How can a binder cover exposed, oily helical surface while accommodating the acidic side chains beside it? That is the problem this site on the acyl carrier protein of Phytoplasma mali poses for a nanobody.

Target: MIFQKIQEFIAEQLSIDKNNIKLESDLKEDLGIDSIDAVGLIIKIEEFFKLEVSDETLQKFKNVKDILEYIQQHVDNYDYLEKK

Starting nanobody: EVQLVESGGGLVQPGGSLRLSCAASGFSSIRYSIIHWVRRAPGKGEELVARILVVFRETYYADSVKGRFTISADISKNTAYLQMNSLRVEDTAVYYCARLDLLRSVRTGGPFQFHWGQGTLVTVSS

This is the structural model for those sequences.
């Protein structure tokens, strides 16, 4: 679910086929994300997952897997609490 | 409503320095904004002087000001700055800040819209 949503946001932002987006895809070199695209993507992620991503963390995102792991770490407790 | 207020303009001799400020009012953070400094000299069109994509600190400078001007932003004060050093007579202009808020565009799906300040006059004259 989280990975598929990341694929959708990237595909929407870049107007590409979501099936070409893989965990190992490099955001800049494989997907061609520029700085404006990156801002658009981060805003979509923050609003959907109810997150705030620090400036230091943004600089560490190199590939799609980095984004997935960050989100998984920060939303696991949210799903647990909401189901109660 | 979003308002931008420029300050720091004035009269200075060639070789001098000025620091311009662009304060964004309201609750809307400049974190996801591109802040531009644009100048208009008498009888001339607009020239983009510098811009910054605030969240990434990515900057651009016109060739005419590279090495002399520095754009920066302080998110906690919701303010962008233009440090102008080694000023020349040809830098005389009204300087405007302009804000492009990427958060609003993502939320609405609409086109990018600039919000402009009223301008601050910089006069460089001996």

All structures and changes in binding here are computed, not measured. Each design edits the parent, the best nanobody so far. Numbering is sequential along each chain rather than by an antibody scheme.

## Position 106

What would you expect Val106 to Phe, in CDR3, to do to binding?

Prediction: Probably strengthen it. Valine rests against target Ile43 and Lys44. The ring keeps Ile43 and reaches Ile36, Val39 and Gly40, plausibly using the space that glycine leaves open. This design becomes the parent.

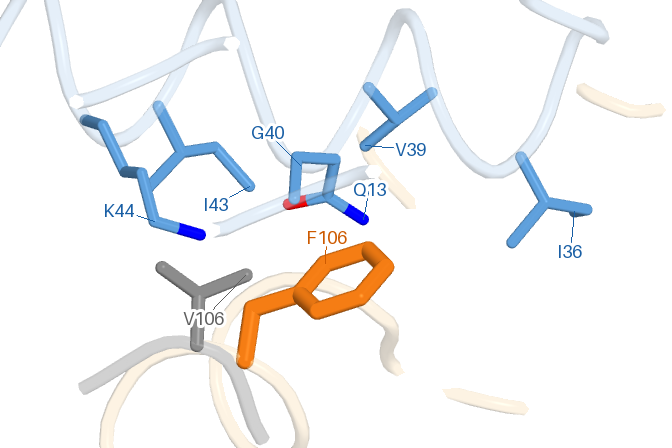
Val106 (gray) to Phe (orange), with target residues including Ile36, Gly40 and Ile43 in blue. Only one of the repeated predictions is pictured each time, with dashes for its possible hydrogen bonds; the description keeps to bonds found in a majority of the models.

## Positions 102 and 106

Are Leu102 to Asp and Phe106 to Ile, in CDR3, bad news for binding?

Prediction: Yes, binding suffers greatly, and no reliable pose emerges. The parent's Leu102 touches target Val39, where burying a charge could be costly, but either edit may be responsible. Neither is kept.

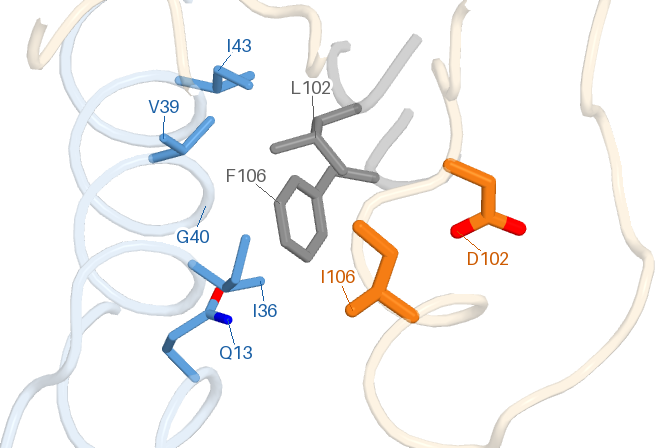
Leu102 to Asp and Phe106 to Ile, overlaid on the parent's pose near target Ile36, Val39 and Ile43.

## Positions 53 and 56

Briefly: Leu53 to Val plus Phe56 to Leu, in CDR2, and binding?

Prediction: The pair improves it. Both smaller residues touch less of the target around Ser35 and Val39. However, binder Val55 gains target Ile42, and binder Arg31 trades a salt bridge with target Asp55 for one with Glu52, suggesting that the loops settle differently. Both edits carry forward.

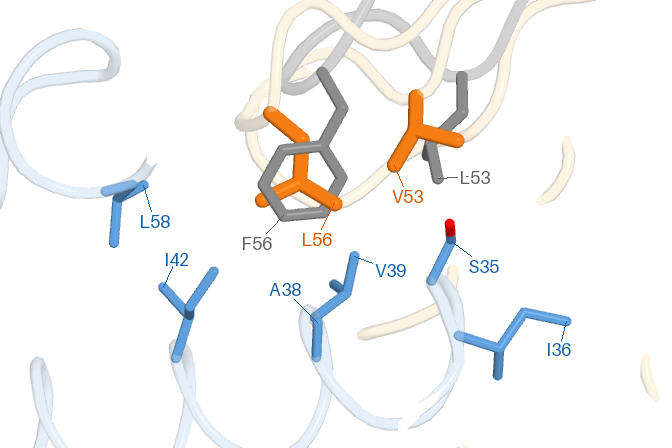
Leu53 to Val and Phe56 to Leu, near target Ser35, Val39 and Ile42.

## Position 31

How does Arg31 to Leu, in CDR1, affect recognition of the target?

Prediction: Recognition suffers severely, with no dependable pose. Arginine pairs with target Glu46 and Glu52 and hydrogen-bonds to the Val53 backbone. Leucine's side chain can do neither, so arginine stays.

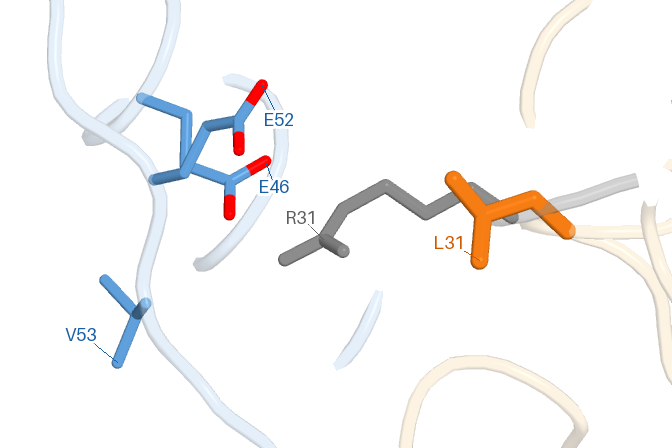
Arg31 to Leu, near target Glu46, Glu52 and Val53.

## Position 106 again

What, if anything, should Phe106 to Leu do to binding?

Prediction: Probably weaken it. The ring lies on target Ile36 and Gly40, whereas leucine sits against Ile43 and Lys44, as valine does. Being hydrophobic seems insufficient without the ring's shape and reach. Phenylalanine stays.

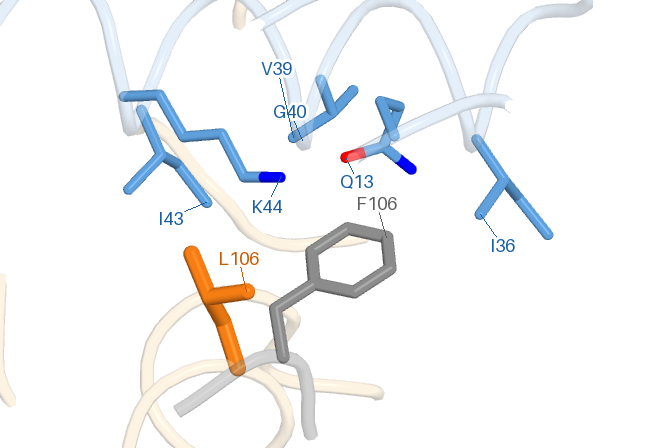
Phe106 to Leu, near target Ile36, Gly40, Ile43 and Lys44.

## Position 57

Frankly, is Arg57 to Tyr, in CDR2, bad news?

Prediction: No, good news: binding rises. Tyrosine gives up the salt bridge to target Asp55 but still leans against it. Binder Leu56 leaves target Ser35, meets Ile42 and forms a backbone hydrogen bond to Gln59, which may outweigh the loss. Tyrosine is kept.

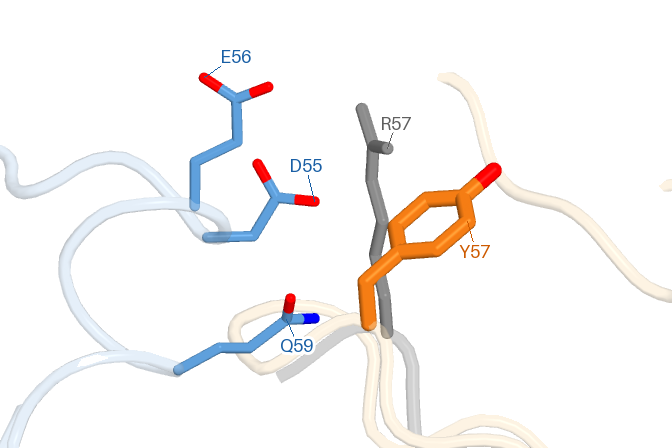
Arg57 to Tyr, near target Asp55, Glu56 and Gln59.

## Positions 32 and 102

Briefly: Tyr32 to Glu plus Leu102 to Tyr, and binding?

Prediction: The pair impairs it greatly, leaving no credible pose. In CDR1, Tyr32 covers target Val39 and Ile43 and hydrogen-bonds to Glu46, which glutamate might repel. Binder Leu102 meets target Ile36 and Val39, where tyrosine might be too bulky. The effects cannot be separated, and both edits are dropped.

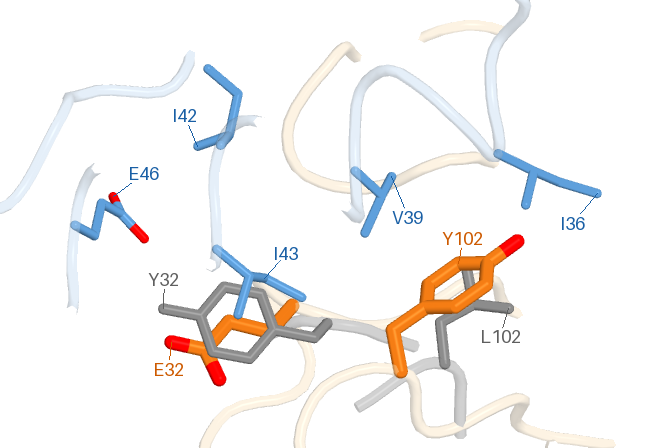
Tyr32 to Glu and Leu102 to Tyr, near target Ile36, Val39 and Glu46.

## Positions 57 and 106

How do Tyr57 to Phe and Phe106 to Ile affect recognition?

Prediction: Recognition suffers. Binder Phe57 still touches target Asp55, while Ile106 keeps target Gly40 but exchanges Ile36 for Ile43 and Lys44. That resembles leucine's behavior there, although the missing hydroxyl at 57 could also matter. The parent stands.

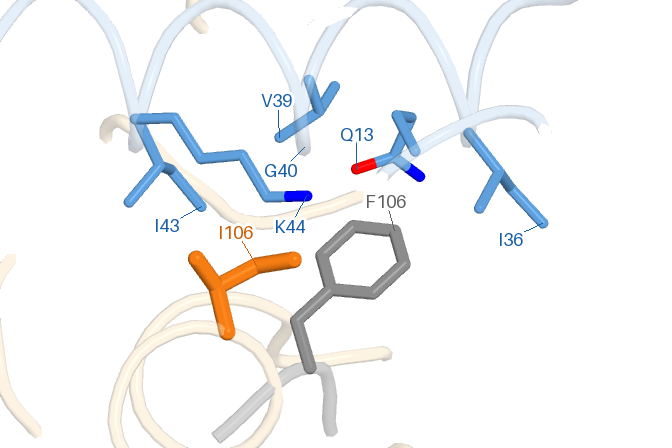
Phe106 to Ile, near target Ile36, Gly40, Ile43 and Lys44.

## Position 113

What would you expect from Gln113 to Glu, in CDR3?

Prediction: Probably weaker binding. Neither residue consistently touches the target, so contacts offer no explanation. Extra negative charge facing an acidic protein is one possibility. Glutamine stays.

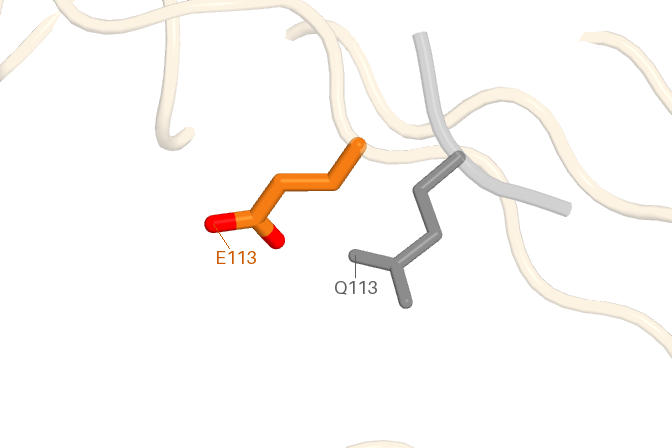
Gln113 to Glu, with no target residue close enough to draw.

## Positions 56 and 112

Are Leu56 to Arg and Phe112 to Leu bad news?

Prediction: Yes, binding suffers heavily, and the pose becomes uncertain. The parent's Leu56 nestles against target Ile42 and Leu58, and its Phe112, in CDR3, against Ile36. Disturbing either hydrophobic contact could explain this. Neither edit is kept.

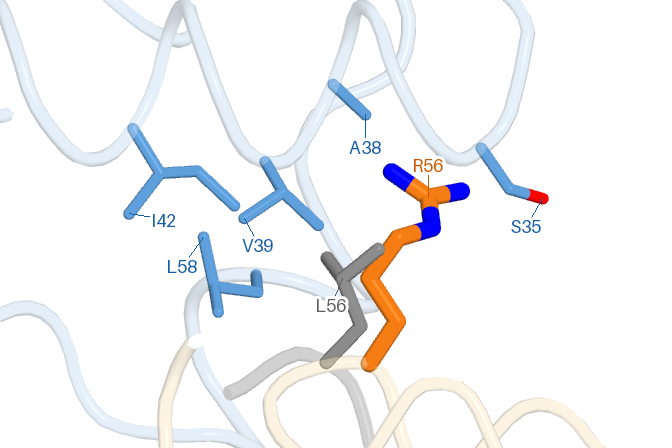
Leu56 to Arg, near target Ile42 and Leu58.

## Position 55

In short: Val55 to Ala, in CDR2, and binding?

Prediction: It impairs binding sharply. Valine fits against target Val39 and Ile42, while alanine only grazes Asp55 and Leu58. Removing two methyl groups probably leaves a hydrophobic gap. Valine stays.

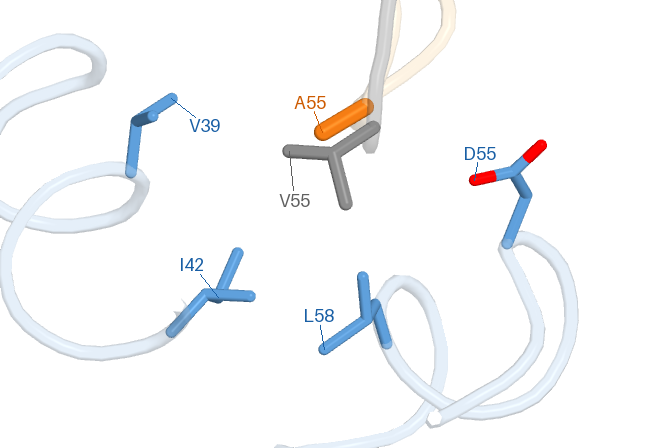
Val55 to Ala, near target Val39, Ile42, Asp55 and Leu58.

## Position 58

Could you explain the effect of Glu58 to Asn, in CDR2, on recognition?

Prediction: Recognition suffers greatly. Glutamate hydrogen-bonds to target Ser35, which asparagine scarcely reaches. Shorter length, lost charge or both may be responsible. Glutamate stays.

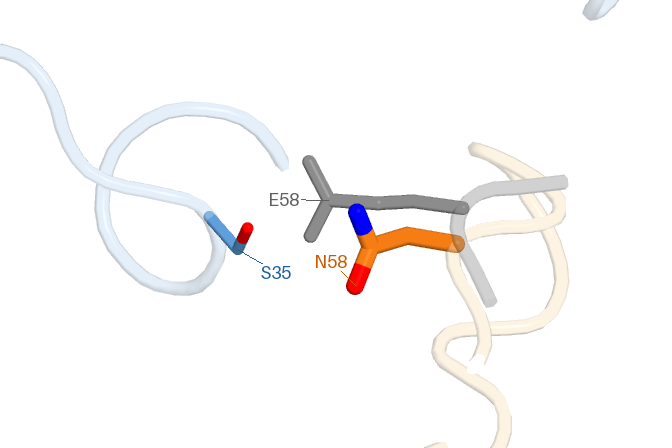
Glu58 to Asn, near target Ser35.

## Position 56 alone

What should Leu56 to Arg do by itself?

Prediction: Probably weaken binding drastically, again without a trustworthy pose. This edit is damaging even with binder Phe112 intact, presumably because a long, charged side chain suits target Ile42 and Leu58 poorly. Leucine stays.

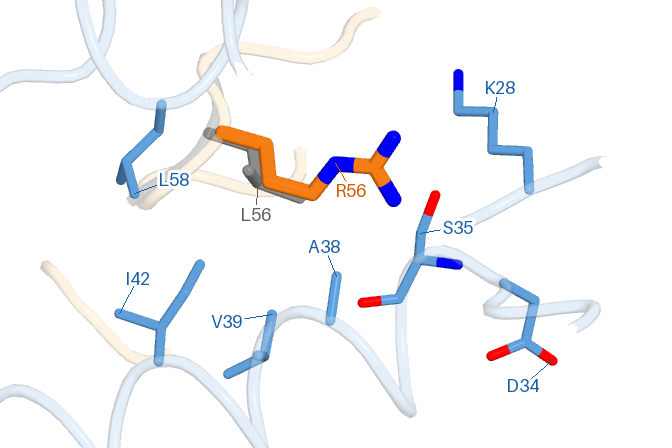
Leu56 to Arg, overlaid on the parent's pose near target Ile42 and Leu58.

## Positions 105 and 114

Honestly, are Ser105 to Ala and Phe114 to Tyr, in CDR3, bad news?

Prediction: No, binding rises. Neither position has a lasting target contact before or after, so the gain is unexplained and cannot be assigned to one edit. Both carry forward.

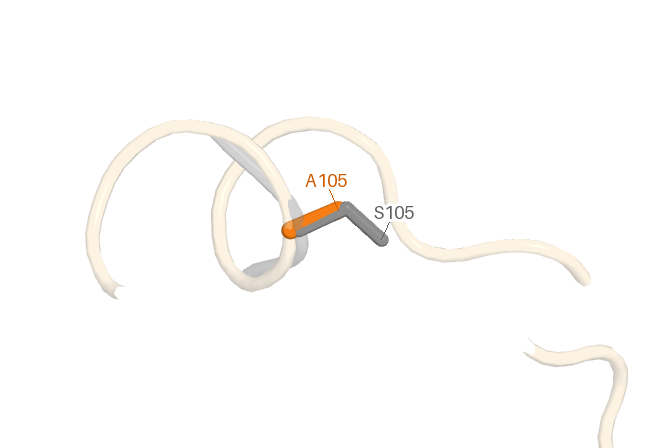
Ser105 to Ala, with no target residue close enough to draw.

## Positions 31 and 58

Briefly: Arg31 to Tyr plus Glu58 to Tyr, and binding?

Prediction: The pair impairs it severely, and no convincing pose remains. The edits replace arginine, which holds target Glu46 and the Val53 backbone, and glutamate, which holds Ser35. Earlier single edits suggest either loss could matter. The parent stands.

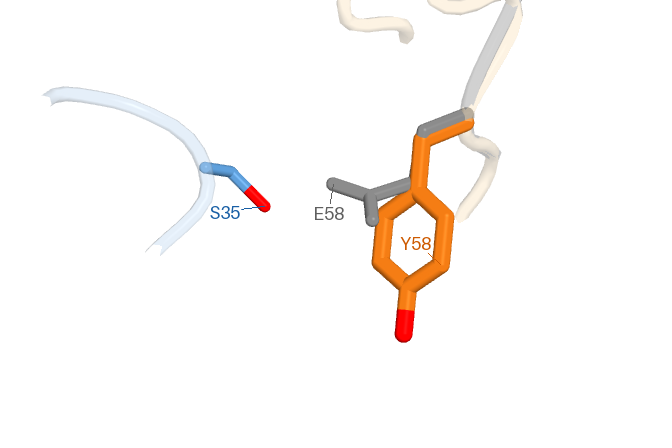
Glu58 to Tyr, overlaid on the parent's pose near target Ser35.

## Position 112

How does Phe112 to Pro affect recognition?

Prediction: Recognition suffers. Proline loses the contact with target Ile36, and binder Phe106 slips from target Ile36 and Gly40 to Ile43. The missing ring or proline's constrained backbone may reshape CDR3. The edit is dropped.

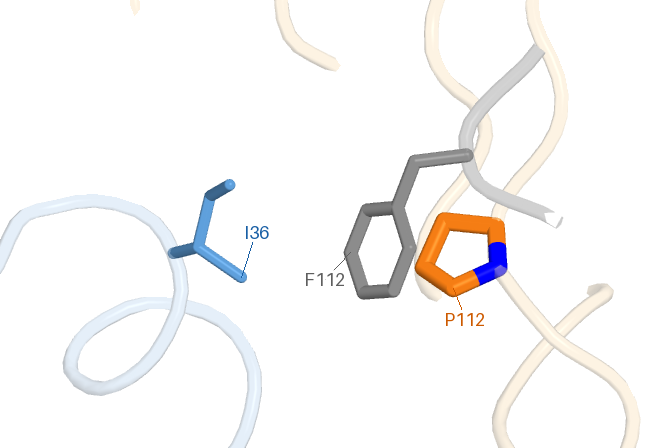
Phe112 to Pro, near target Ile36.

## What does this target want?

The best design combines Leu53 to Val, Phe56 to Leu, Arg57 to Tyr, Ser105 to Ala, Val106 to Phe and Phe114 to Tyr. It is predicted to bind far better than the start, with a confidently modelled interface.

Final nanobody: EVQLVESGGGLVQPGGSLRLSCAASGFSSIRYSIIHWVRRAPGKGEELVARIVVVLYETYYADSVKGRFTISADISKNTAYLQMNSLRVEDTAVYYCARLDLLRAFRTGGPFQYHWGQGTLVTVSS

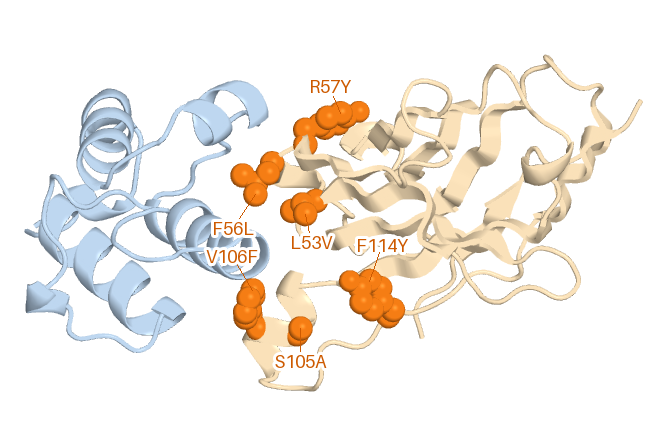
The final complex, with the target pale blue, the binder pale orange and the changed side chains as orange spheres.

The predictions favor hydrophobic coverage of target Ile36, Val39, Ile42 and Ile43. The binder supplies aliphatic Val55, Leu56, Leu102 and Leu103, and aromatic Tyr32, Phe106 and Phe112. Around them, binder Arg31 and Tyr32 engage target Glu46, and binder Glu58 reaches target Ser35. Against target Asp55, tyrosine at binder position 57 is favored over arginine. Binder Arg107 pairs with target Glu47, although it, like Leu103, is untested.

The predictions argue against putting charge on the hydrophobic patch, shrinking binder Val55, removing the rings at 106 or 112, adding an acid at 113, or sacrificing the polar contacts of Arg31 and Glu58.